Student: How does a small helical binder grip a site where oily and aromatic side chains lie among charged groups and exposed backbone? The target is UPF0102 protein ENI06_12515 from Spirochaetales.

Target: MNRKGREGEAAAVKYLERNGYKVVERNFHCRRGEVDIIVRKNEELVFVEVKNWDALTIDSIEHSLNSLKKQRIIGTANYFIHCHPELKESRIRFDLIFIHGELSEIDHIENAFNGVN

Starting binder: MDPVDRIYELLDDMIRRYGNERDASLVPDLEESYRYVDGEISRVLAEAPPEDATKYRQIKRFALRLFRLLAARLRQ

Here is the predicted structure of the unmutated complex.
């Protein structure tokens, strides 16, 4: 993860904490993939993908909203829950956070991926 | 096709078409594309179950901010 990616993730964490989320894990990796941020709030376990749309990097295909990564984040979340049986009763949610305007603008889309329970 | 996936495809199309352009004469075309996408988000939101309404309102706000970002880049 480059410097701008690290700065974007940090901004997302601050945003989530200001909005009452507690961070459970950052940069979780397994064979199935990775997830940027895992947080909890109100019996929900939320798996968050962060996309930093810095004005200098808007031309990247990795900023695509129609995510080929959808299956990877779902698989990664399932593995995480298997590793943490105390969280199996949590309601699972997948969110997107978009950061732009040199980290000054944050758009949070809750429940961003359909077909996930 | 799930409505949210279609909306994401439309937003991705806007990004691909205008994201690397620096031509202010394209702003009317971008505005037309944004109006179409915003109208589609509004239509889906009007028919959405209550549990999905927050998501579509958030996407609608994002779409507006994306439009503003792209328009500003075209004028550079």
């Amino acid at each position: 993860m480059n410097r701008k990616g690290r700065e974007g993730e940090a901004a997302a964490v601050k945003y989530l904490e200001r909005n009452g989320y507690k961070v459970v894990e950052r940069n979780f990796h397994c064979r199935r993939g990775e997830v940027d941020i895992i947080v909890r709030k109100n019996e929900e376990l939320v798996f968050v993908e962060v996309k930093n749309w810095d004005a200098l990097t808007i031309d990247s295909i990795e900023h695509s909203l129609n995510s080929l990564k959808k299956q990877r984040i779902i698989g990664t979340a399932n593995y995480f829950i298997h590793c943490h049986p105390e969280l199996k009763e949590s309601r699972i949610r997948f969110d997107l956070i978009f950061i732009h305007g040199e980290l000054s603008e944050i758009d949070h889309i809750e429940n961003a991926f359909n077909g996930v329970n | 096709m799930d409505p949210v996936d279609r909306i994401y495809e439309l937003l991705d199309d806007m990004i691909r078409r205008y994201g690397n352009e620096r031509d202010a004469s394209l702003v009317p075309d971008l505005e037309e594309s944004y109006r179409y996408v915003d109208g589609e988000i509004s239509r889906v939101l009007a028919e959405a179950p209550p549990e999905d309404a927050t998501k579509y309102r958030q996407i609608k706000r994002f779409a507006l901010r994306l439009f503003r970002l792209l328009a500003a880049r075209l004028r550079q």

Tutor: It has to cover the nonpolar surface without stranding polar groups. All structures here are computed, and each change in binding reflects how a prediction rates that variant's interface, with nothing measured. Every mutation is made in the binder, on the best design so far, called the template.

Student: What does Q58->Y do? The glutamine rests against target I109 and hydrogen-bonds to E110's side chain and backbone.

Tutor: It scores below the start. The binder docks differently, with tyrosine reaching target F98, H100, D107 and I109. Losing the bonds to E110 may be the cost.

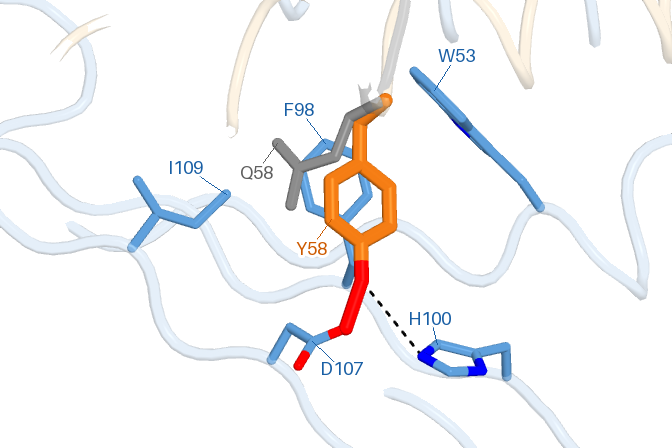
Q58->Y near target F98, H100, D107 and I109, with the old side chain gray, the new one orange and target residues blue. In every panel, a dashed line is a polar contact in that particular model; the text follows the consensus of the predictions, so the two can differ.

Student: And L69->W, where the leucine has no lasting target contact?

Tutor: That outperforms the start in silico and becomes the template. Tryptophan meets target W53 and T57, probably covering surface that leucine cannot reach. The binder also shifts, bringing its Y8 and L11 against target I61.

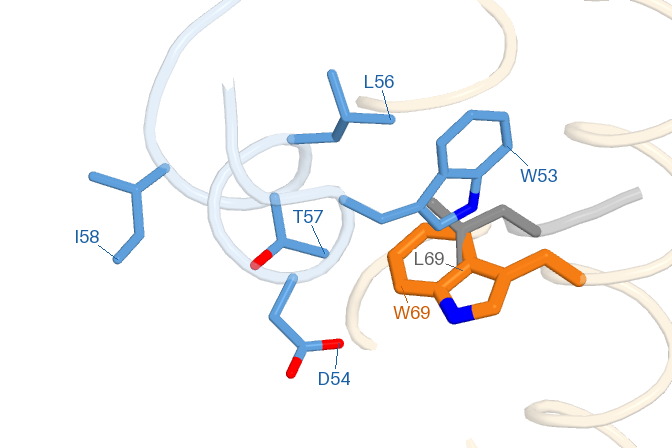
L69->W beside target W53, T57 and I58.

Student: R65 touches target W53, bonds to the I106 backbone and forms a salt bridge with D107. What about R65->I?

Tutor: It scores far below the template, with no reliable placement of the binder. Isoleucine can supply neither polar interaction, which likely explains the drop.

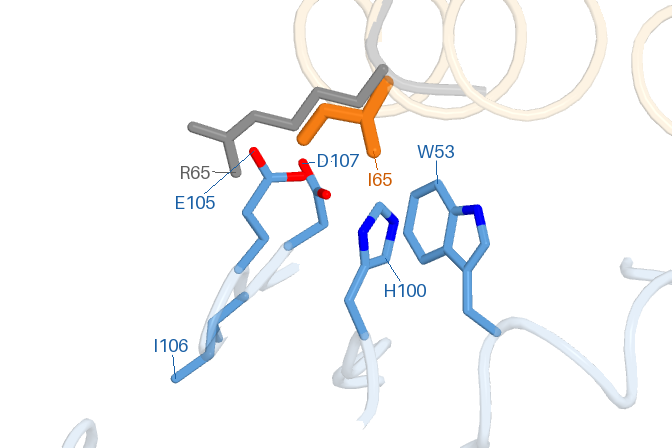
R65->I overlaid on the earlier pose, near target W53, I106 and D107.

Student: F62 sits among target W53, I61, F98 and D107. How does F62->R fare?

Tutor: It underperforms heavily in silico, and the docking becomes uncertain. Despite the nearby aspartate, this largely oily patch probably accommodates a charge poorly.

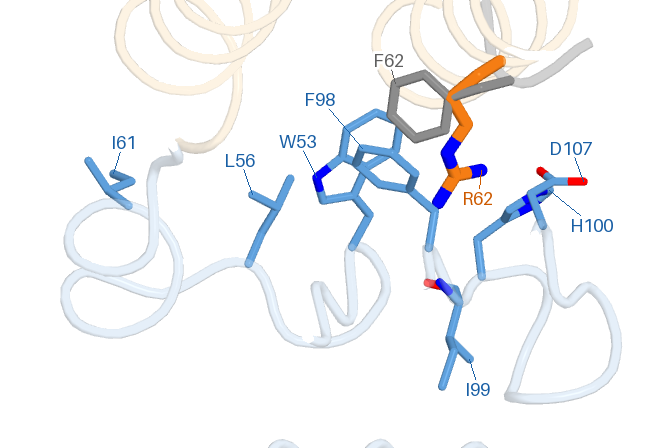
F62->R among target W53, I61, F98 and D107.

Student: What about Y8->K/K55->I? Y8 contacts target I61 and L65 and bonds to the A112 backbone, while K55 grazes I109, E110, N111 and N114.

Tutor: The pair scores far below the template and yields no dependable complex. Losing the ring could matter, as could losing a hydrogen-bond donor at 55, but the effects cannot be separated.

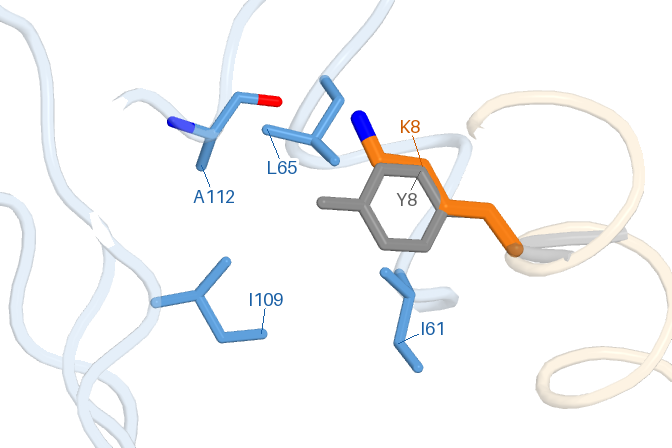
Y8->K overlaid on the earlier pose, near target I61, L65 and A112.

Student: And L11->V/R65->Q? L11 leans on target I61, and R65 pairs with D107.

Tutor: In silico it underperforms by a wide margin, leaving the binder's position unresolved. Glutamine is polar but cannot form the salt bridge. That fits the isoleucine result, although the shorter valine may contribute.

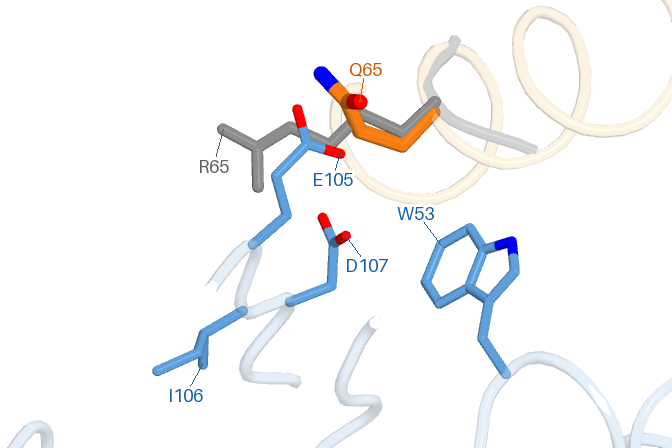
R65->Q overlaid on the earlier pose, near target W53, I106 and D107.

Student: How about D2->E/T54->S? D2 lies against target N114, and T54 just brushes E110.

Tutor: This scores far below the template. Glutamate only skims N114, serine has no stable contact, and the shifted binder loses its hold on target I61. These small contact changes don't readily explain so large a drop.

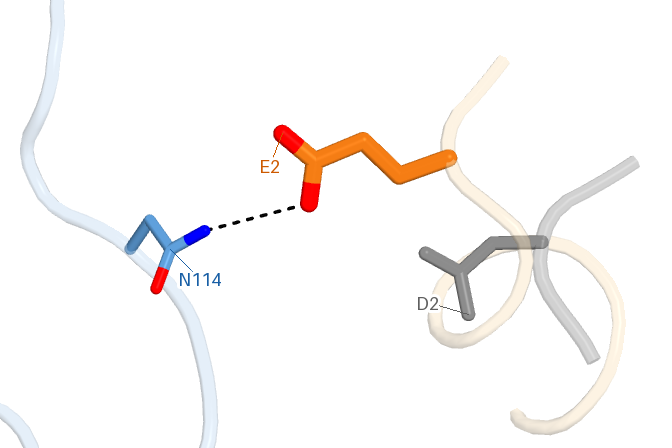
D2->E beside target N114.

Student: Take E9->Y/F62->Y. E9 is near the like charge of target E62, and F62 occupies the patch around target W53 and F98.

Tutor: Together they underperform the template in silico. Y9 finds no regular partner, while Y62 hydrogen-bonds to target W53 but loses I61. The hydroxyl may disturb the fit, though either mutation could be responsible.

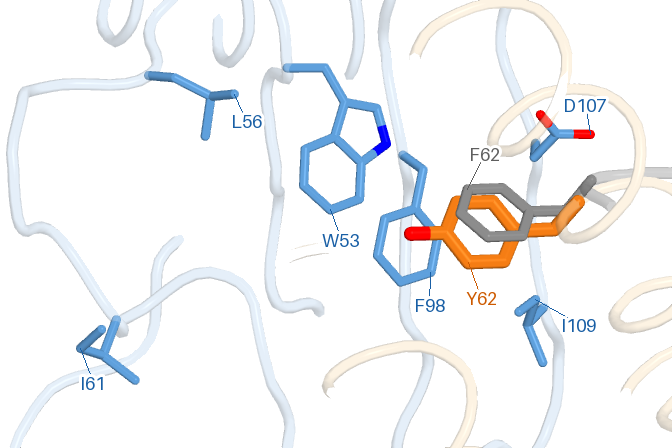
F62->Y among target W53, F98, D107 and I109.

Student: What does G19->N do? That loop glycine hardly reaches target T57.

Tutor: It scores about level with the template, so it is not kept. Asparagine touches T57 and bonds to its backbone, but an exposed bond may gain little over one to water.

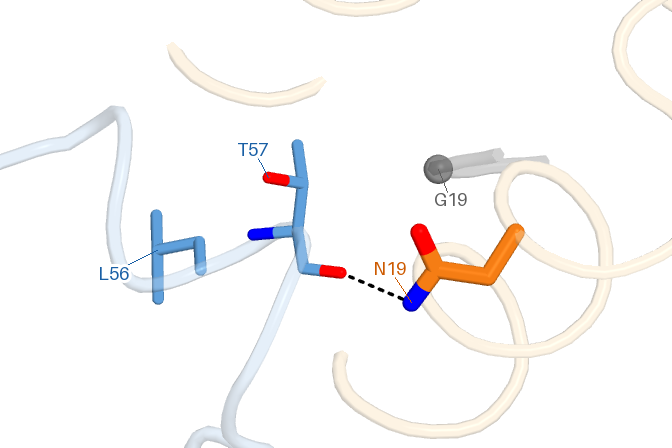
G19->N beside target L56 and T57.

Student: And D12->E? The aspartate contacts target S60, I61 and E62, bonding to the backbone of the latter two despite E62's matching charge.

Tutor: It scores below the template. Glutamate touches target E62 and L65 and bonds to the N66 backbone instead. The longer side chain seems to give up the original bonds while keeping an acid beside E62.

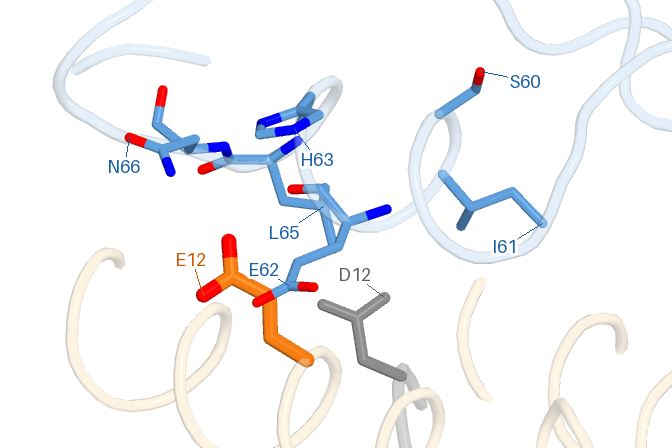
D12->E near target I61, E62, L65 and N66.

Student: What happens with F62->M, at the ring lying against target W53, I61, F98 and D107?

Tutor: Methionine underperforms in silico. It keeps those neighbors except I61, but a flexible chain probably matches the target's aromatic rings less well.

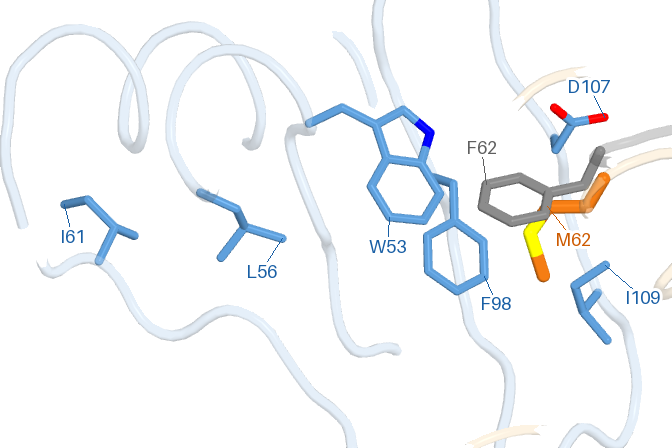
F62->M among target W53, I61, F98 and D107.

Student: And Y8->W, replacing the tyrosine that touches target I61 and L65 and bonds to the A112 backbone?

Tutor: It roughly ties the template, which stays unchanged. Tryptophan loses that bond but adds target L96, F98 and I109, so broader packing may compensate.

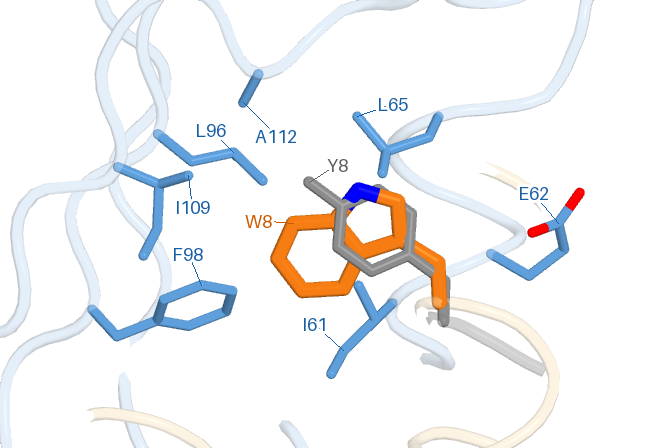
Y8->W among target I61, L65, L96, F98 and I109.

Student: What about K55->R? The lysine makes only glancing contact around target N111 and N114.

Tutor: Arginine scores above the template and is carried forward with W69. It hydrogen-bonds to target N114 and the N111 backbone, plausibly because its broad tip offers more donors. Binder R61 also gains a salt bridge with target D107.

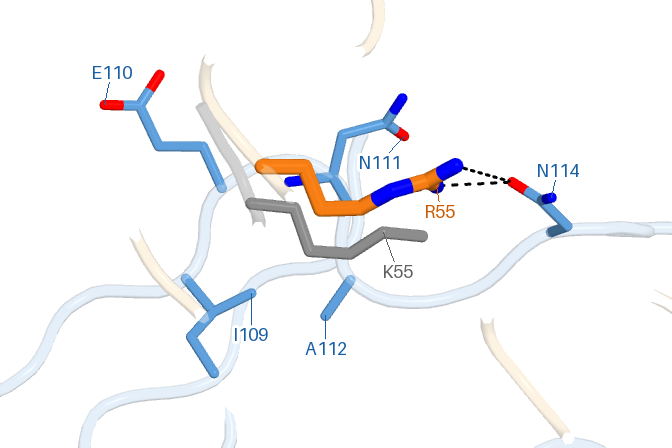
K55->R near target N111, A112 and N114.

Student: In this template, Y8 touches target L65 and bonds to the A112 backbone. How does Y8->S fare?

Tutor: It scores far below the template. Serine still touches L65 but loses the bond. Since tryptophan does without that bond, the missing aromatic bulk is the likelier cause.

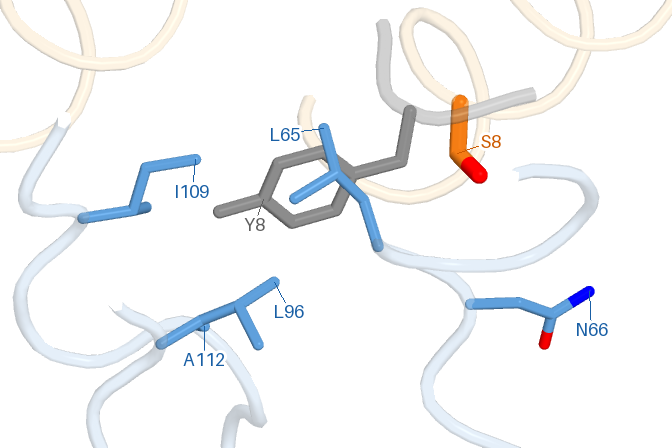
Y8->S near target L65 and A112.

Student: And F62->L, with the phenylalanine now contacting target W53, F98, D107 and I109?

Tutor: Leucine underperforms in silico. It has the same neighbors, so the contacts alone don't explain this. As with methionine, a flat ring may simply fit better.

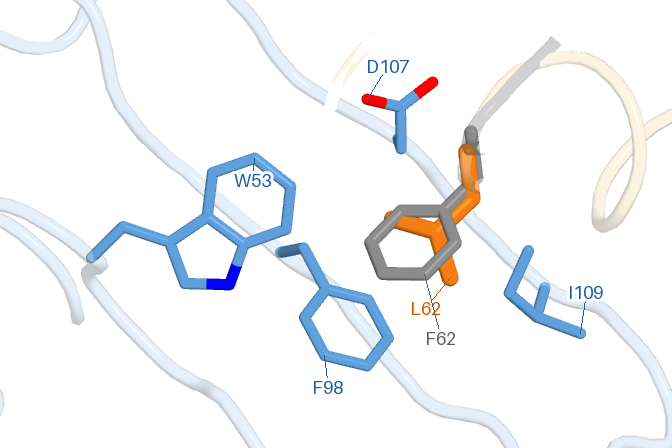
F62->L among target W53, F98, D107 and I109.

Student: What about D12->K/L64->P? D12 touches target E62 and bonds to its backbone, while L64 has no persistent target contact.

Tutor: The pair outperforms the template in silico, and both mutations stay. Lysine lies along target E62, L65 and N66, and binder Y8 gains target F113. Replacing an acid beside E62 plausibly helps, though lysine shows no salt bridge. Proline remains out of contact but could reshape its helix, so neither mutation earns sole credit.

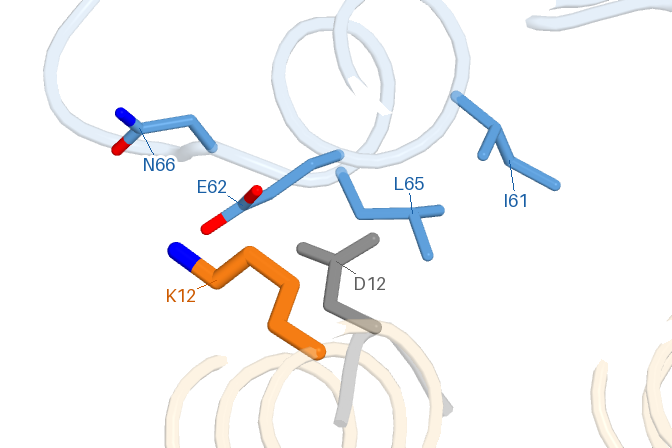
D12->K near target E62, L65 and N66.

Student: Which design is best overall?

Tutor: The one carrying D12->K/K55->R/L64->P/L69->W, which scores far above the start and has a confidently predicted interface.

Final binder: MDPVDRIYELLKDMIRRYGNERDASLVPDLEESYRYVDGEISRVLAEAPPEDATRYRQIKRFAPRLFRWLAARLRQ

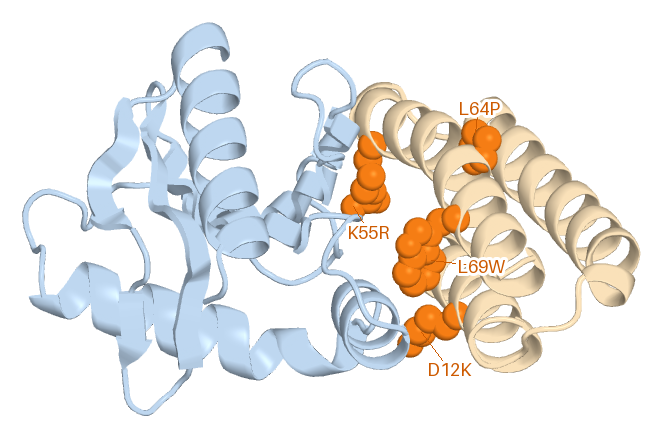
The final complex, with the target pale blue, the binder pale orange and side chains that differ from the start as orange spheres.

Student: So what does this target want from a binder?

Tutor: The predictions favor aromatic rings on its oily surface: phenylalanine at binder position 62 against target W53 and F98, tryptophan at 69 against W53 and I58, and tyrosine or tryptophan at 8 against L65.

Around these, they favor arginine at binder 65 for target D107, glutamine at 58 for E110, and arginine at 55 for N114 and the N111 backbone. Lysine at 12 appears suitable near target E62, though it is seen only alongside proline at 64.

They disfavor shrinking binder position 8, replacing the ring at 62 with a charged or aliphatic chain, removing the positive charge at 65, putting tyrosine at 58, and lengthening the acid at 12.